A tryptophan on a loop of thioredoxin sits at the centre of this binding site, surrounded by residues from a nanobody's framework and CDR loops. Nothing here is measured: all structures and binding outcomes are computational predictions.

The target: MSKFGELINAQVPVLIDFYTDWNESSVSMHPVIKDVAAALGDKAKVIKIDVDKNQELAEALRIKGLPTLMIYKEGQMIWRQSGELDANTIIGIVQEQFSL

The starting nanobody: DVQLVESGGGLVQPGGSLRLSCAASGRTEGVYAEGWFRQAPGKEREFIGAIRVKRRYKYYALSEKGRFTISRDNSKNTLYLQMNSLRPEDTAVYYCAARISSSEKNGYTDYWGQGTLVTVSS

Predicted starting complex, target first:
């Protein structure tokens, strides 16, 4: 019953941004993720996880490059990609996971 | 406080290899992560990668293409950066950093070394 396990078992898709403030690309993604969250509203959960504060989780998920984005649906990781993406691209990817 | 001293920089030919060292001393008990950065002339400082001290888990900037490897010798309290297949664009001052959790909130305090120059020239 981990806090992470509770986060990924939402009724909507969960987009997760794994980051470190040491990495400029991770920092550049913060406003992008904010825009994605605003666009998706309550249709998805959008959360950010600091890998320096969540080291065991980052290791278990084998995160090696940052930033890394993941989408969970019904508690399962269905998509991940490392690197920067623009907001429209991320929105489109998450919208494909809606129950439509 | 944490003191960091880089060494191992120098002149190397393109295609060559170089290993940088970063010796840490002082009050290191709270260090969560140690990392490598570089700064080329006229550019902003660039993150290369980091290792978590306790778990030896590593993460890198995605612009790094697998030519650089971070490792740590816990018995010597020393961080390493192995650089292979060096190119002229890798010319920069290389810095190590240590991240310690702040006693206030979930913040961090970063300590920096003075840097070591790596020059890659043909």
């Amino acid at each position: 019953m981990s806090k992470f396990g509770e986060l990924i078992n939402a009724q909507v898709p969960v987009l997760i941004d794994f980051y470190t403030d040491w990495n400029e690309s991770s920092v550049s993604m913060h406003p992008v993720i904010k825009d994605v969250a605003a666009a998706l509203g309550d249709k998805a959960k959008v959360i950010k996880i600091d890998v320096d504060k969540n080291q065991e989780l980052a290791e278990a998920l084998r995160i090696k490059g940052l930033p890394t984005l993941m989408i969970y649906k019904e508690g399962q990781m269905i998509w991940r990609q490392s690197g920067e993406l623009d907001a429209n691209t991320i929105i489109g990817i998450v919208q494909e996971q809606f129950s439509l | 406080d944490v003191q960091l001293v880089e060494s191992g920089g120098g002149l190397v030919q393109p295609g060559g290899s170089l290993r940088l060292s970063c010796a840490a001393s002082g009050r290191t008990e709270g260090v969560y992560a140690e990392g490598w950065f570089r700064q080329a002339p006229g550019k902003e400082r660039e993150f290369i990668g980091a290792i978590r001290v306790k778990r030896r888990y590593k993460y890198y900037a995605l612009s790094e293409k697998g030519r650089f490897t971070i490792s740590r010798d816990n018995s010597k309290n020393t961080l390493y950066l192995q650089m292979n297949s060096l190119r002229p664009e890798d010319t920069a001052v290389y810095y190590c950093a240590a991240r310690i959790s702040s006693s206030e909130k979930n913040g961090y305090t970063d300590y920096w070394g003075q840097g070591t120059l790596v020059t890659v020239s043909s």

Numbering runs sequentially along each chain, not by an antibody scheme. Besides that tryptophan, Trp22, the target offers a charged loop around Asp52 and a helix bearing Gln55. Each round makes one replacement in the parent, the best binder so far.

In CDR1, Tyr32 only grazes the target's Gln55. Does Y32V damage the interface? No, predicted binding improves, and this variant becomes the parent. The Val32 backbone hydrogen-bonds to Gln55, while the binder's Tyr108 moves its hydrogen bond from the target's Asp52 backbone to Asp50. The smaller side chain may let the loop settle closer.

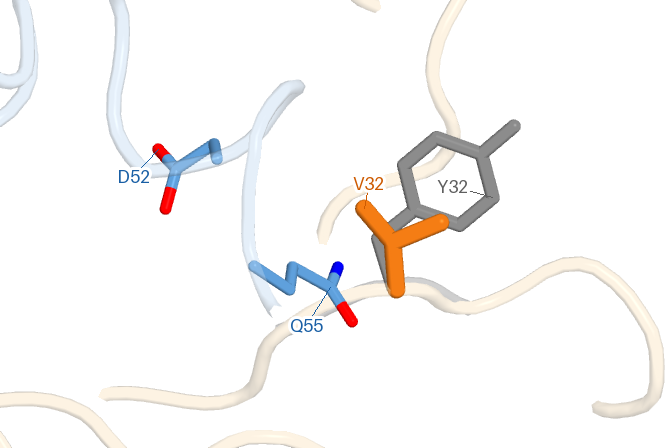
Y32V near Asp52 and Gln55, with the old side chain gray, the new one orange and target residues blue. Dashes in these pictures mark polar contacts in a single prediction; the text counts only contacts that most of the models share.

Next door, Ala33 rests against the target's Trp22. Is A33T positive, negative or null for predicted affinity? Null, most likely, so the parent stays. Threonine keeps that contact and hydrogen-bonds to the target's Asp52 and Gln55, but the binder's Val32 loses its backbone bond, perhaps cancelling the gain.

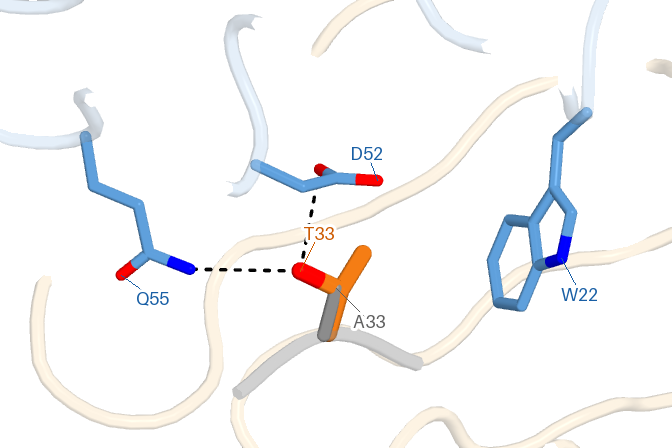
A33T with the target's Trp22, Asp52 and Gln55.

Asp110 in CDR3 touches the target's Trp22 and hydrogen-bonds to it. Is it true that D110L costs binding? True, the predicted loss is large. No reliable bound arrangement emerges, plausibly because leucine's side chain cannot accept a hydrogen bond.

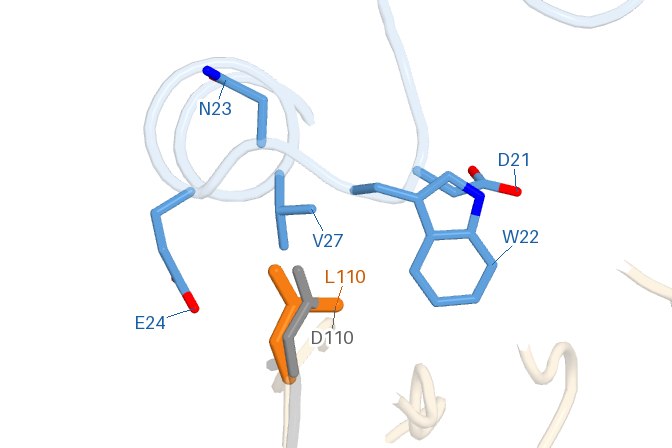
D110L near target residues Trp22, Asn23 and Glu24, with the old binder overlaid on the new pose.

The binder's Gly35 scarcely reaches the target's Trp22. Where does G35H stand relative to the parent? Far behind in predicted binding, and the complex cannot be modelled confidently. A rigid ring may not fit where there was no side chain.

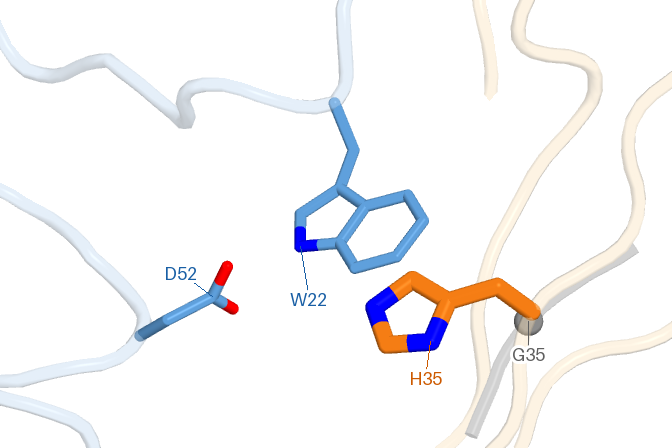
G35H beside the target's Trp22 and Asp52.

Does G35K, at that same marginal contact, undermine what the parent does well? No, it is predicted to keep pace, though it is not carried forward. Lysine lies against the target's Trp22 and the binder shifts, its Arg52 gaining contact with that ring as its Phe37 loses it. A flexible chain can apparently be accommodated, without net benefit.

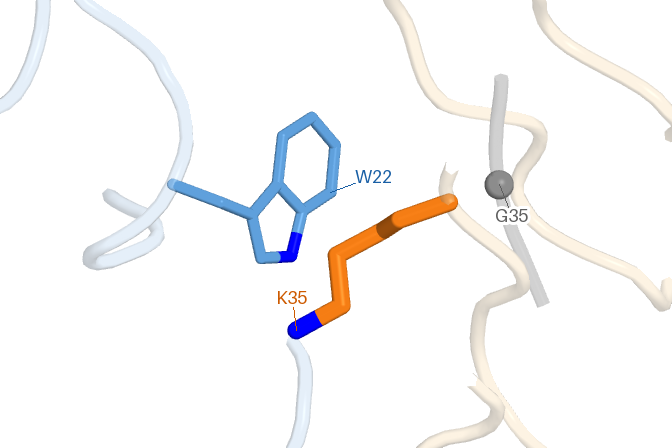
G35K beside the target's Trp22.

Arg99 in CDR3 leans on the target's Trp22 and forms salt bridges with Asp21 and Asp52. How would you summarise the consequence of R99N? Greatly reduced binding is predicted, with no dependable pose. Short, neutral asparagine probably lacks both the reach and the charge for this acidic patch.

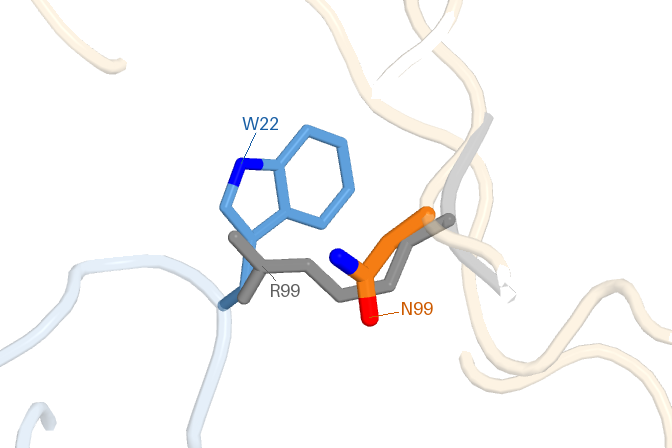
R99N near the target's Trp22, with the old binder overlaid on the new pose.

Tyr59 in CDR2 nestles among the target's Thr20, Val51, Lys64 and Leu66 and hydrogen-bonds to Asp52. Does Y59K harm the interface? Yes, computed binding suffers badly, and the binder's placement becomes uncertain. A charged, flexible chain seems a poor substitute for a ring against this partly nonpolar surface.

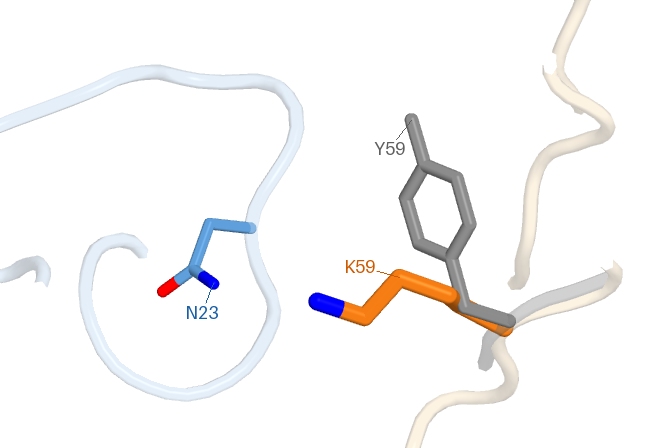
Y59K near the target's Asn23, with the old binder superposed on the new pose.

Return to the binder's Arg99 and its salt bridges. Would you rate R99D positive, negative or null? Strongly negative for predicted affinity, again without a trustworthy pose. The target's aspartates would probably repel another, although the asparagine result suggests that losing arginine is damaging enough.

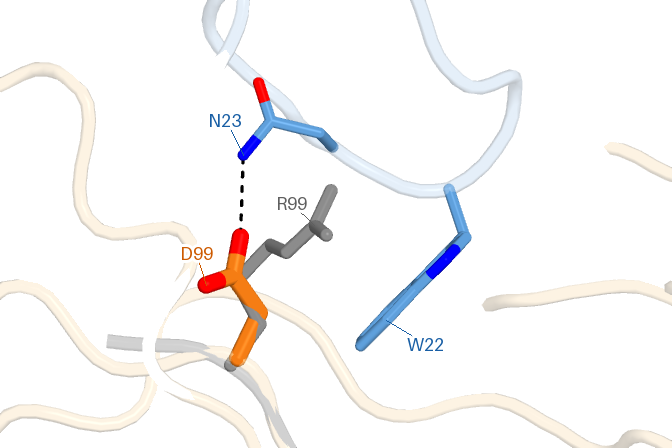
R99D near the target's Trp22 and Asn23, with the old binder superposed on the new pose.

Arg52 in CDR2 contacts the target's Gln55 and hydrogen-bonds to the Val51 backbone. True or false: R52P costs binding? False, it gains in the prediction and becomes the parent. Proline keeps the Gln55 contact, and the binder's Arg99 adds a hydrogen bond to the target's Thr20. Stiffening the loop may more than repay the lost bond.

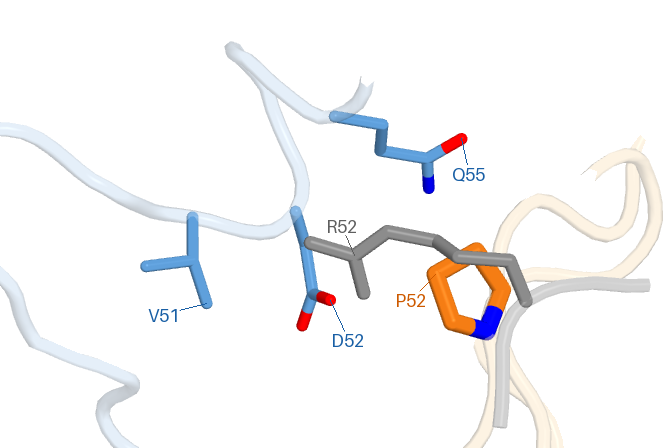
R52P with the target's Val51, Asp52 and Gln55.

The binder's Ala50 sits against the target's Trp22. Where does A50F stand beside the new parent? Far behind in computed binding. The ring reaches further, to the target's Thr20, Asp52 and Leu66, but the binder's Tyr59 loses its Thr20 contact and Asp52 hydrogen bond. Phenylalanine probably crowds a more valuable neighbour.

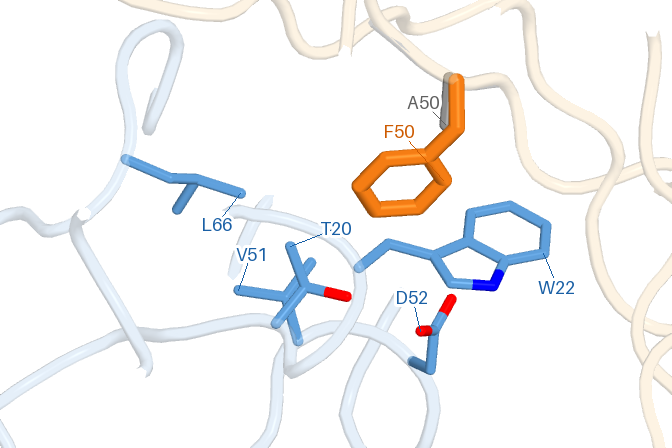
A50F among the target's Thr20, Trp22, Asp52 and Leu66.

The binder's Gly35 still only brushes the target's Trp22. Does G35W undermine the parent? Yes, severely in the prediction, leaving no convincing complex. Together with histidine and lysine, this suggests a space that admits a bending chain but no rigid ring.

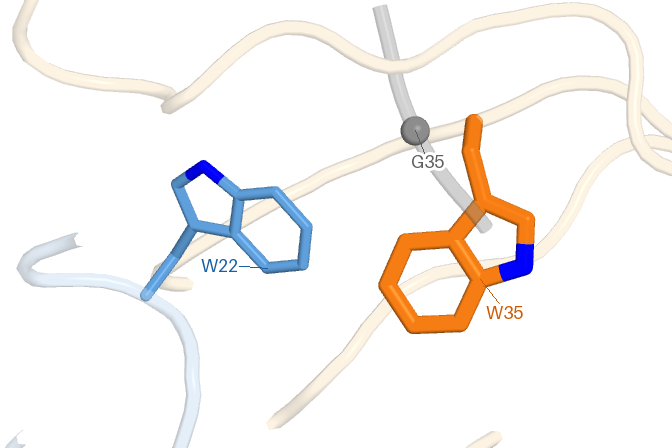
G35W beside the target's Trp22.

The binder's Tyr59 combines ring packing with a hydrogen bond to the target's Asp52. What is the consequence of Y59F, which removes only the hydroxyl? Sharply reduced predicted binding. Phenylalanine retains just the target's Val51 and Leu66, and the binder's Tyr60 and Arg99 lose hydrogen bonds to Leu66 and Thr20, respectively. The hydroxyl appears to hold this region in register.

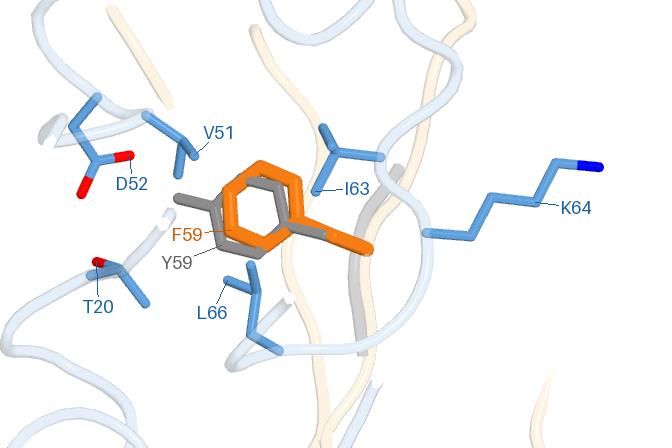
Y59F with the target's Thr20, Val51, Asp52 and Leu66.

Does Y59V, which gives up both that ring and its hydroxyl, damage the interface? Yes, binding is expected to suffer heavily. Valine touches only the target's Leu66, suggesting that hydrophobicity cannot replace tyrosine's reach and polar tip.

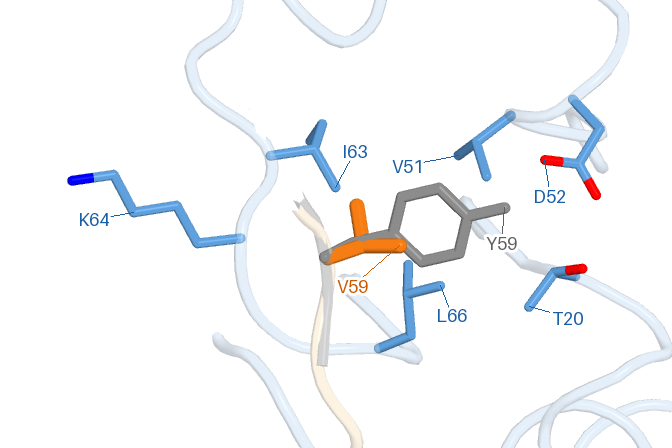
Y59V with the target's Thr20, Val51, Asp52 and Leu66.

Tyr108 in CDR3 lies along the target's Asp50, Asp52 and Lys53, hydrogen-bonding to Asp50. Is Y108I positive, negative or null? Negative for modelled affinity, by a wide margin. Isoleucine keeps only Lys53, probably being too short and nonpolar to engage the aspartates.

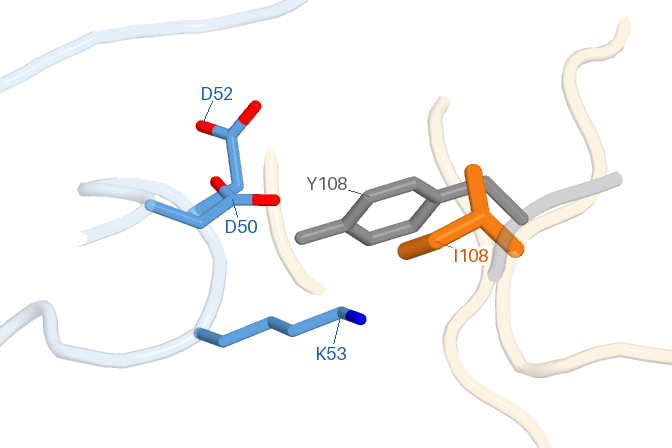
Y108I with the target's Asp50, Asp52 and Lys53.

In the present parent, Ala33 makes only glancing contact with the target's Trp22 and Asp52. Is it true that A33T costs binding here? False, predicted binding rises, and the replacement is kept. Threonine packs against both and hydrogen-bonds to Asp52 and Gln55, although the binder's Arg55 loses its salt bridge to the target's Glu56. This time Val32 keeps its backbone bond. Only R52P separates this round from the earlier attempt, so proline probably lets the CDR1 bonds coexist.

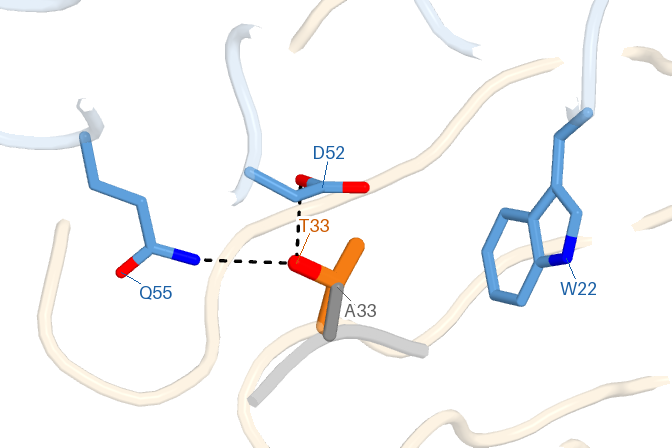
A33T among the target's Trp22, Asp52 and Gln55.

The binder's Pro52 rests on the target's Gln55. Where does P52F stand relative to the parent? Far behind in predicted binding. Phenylalanine instead meets the target's Asn23, Glu24 and Val27, and the binder's Tyr60 loses its backbone bond to the target's Leu66. The bulky ring seems to force a different, poorer fit.

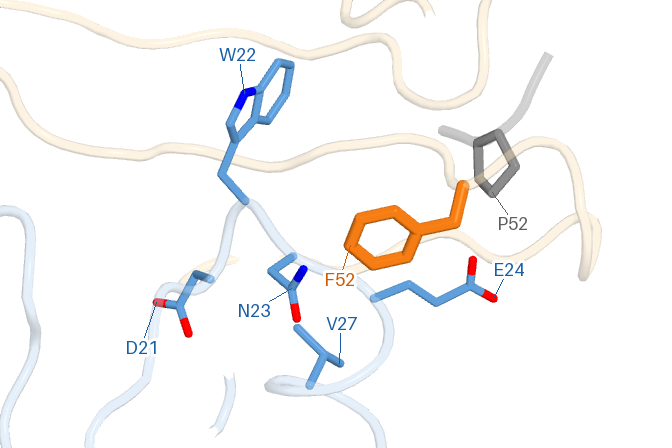
P52F near the target's Asn23, Glu24 and Val27, with the old binder overlaid on the new pose.

The best design carries Y32V, R52P and A33T. It is predicted to bind far better than the start, with a confidently modelled interface.

Its sequence: DVQLVESGGGLVQPGGSLRLSCAASGRTEGVVTEGWFRQAPGKEREFIGAIPVKRRYKYYALSEKGRFTISRDNSKNTLYLQMNSLRPEDTAVYYCAARISSSEKNGYTDYWGQGTLVTVSS

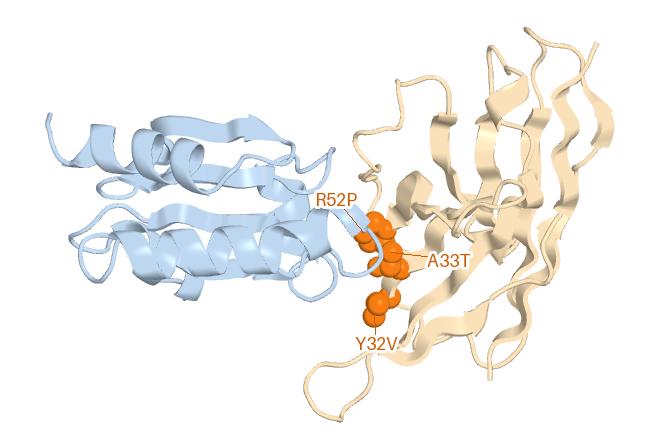
The final complex, with the target pale blue, the binder pale orange and the side chains from Y32V, A33T and R52P as orange spheres.

The predictions favor a binder that cradles the target's Trp22 with Phe37, Phe47, Ala50 and Ala97 and offers it a hydrogen bond from Asp110. They favor polar partners for the target's acidic loop: a long positive side chain at binder position 99, and tyrosines at 59 and 108. The binder's Tyr60 adds backbone pairing with the target's Lys64 and Leu66. Compact residues suit the surface around the target's Gln55, namely valine at 32, proline at 52 and, with that proline present, threonine at 33. The changes to avoid in the binder are aromatic rings at 35, 50 or 52, and any that strip the charge or hydrogen-bonding group from 59, 99, 108 or 110.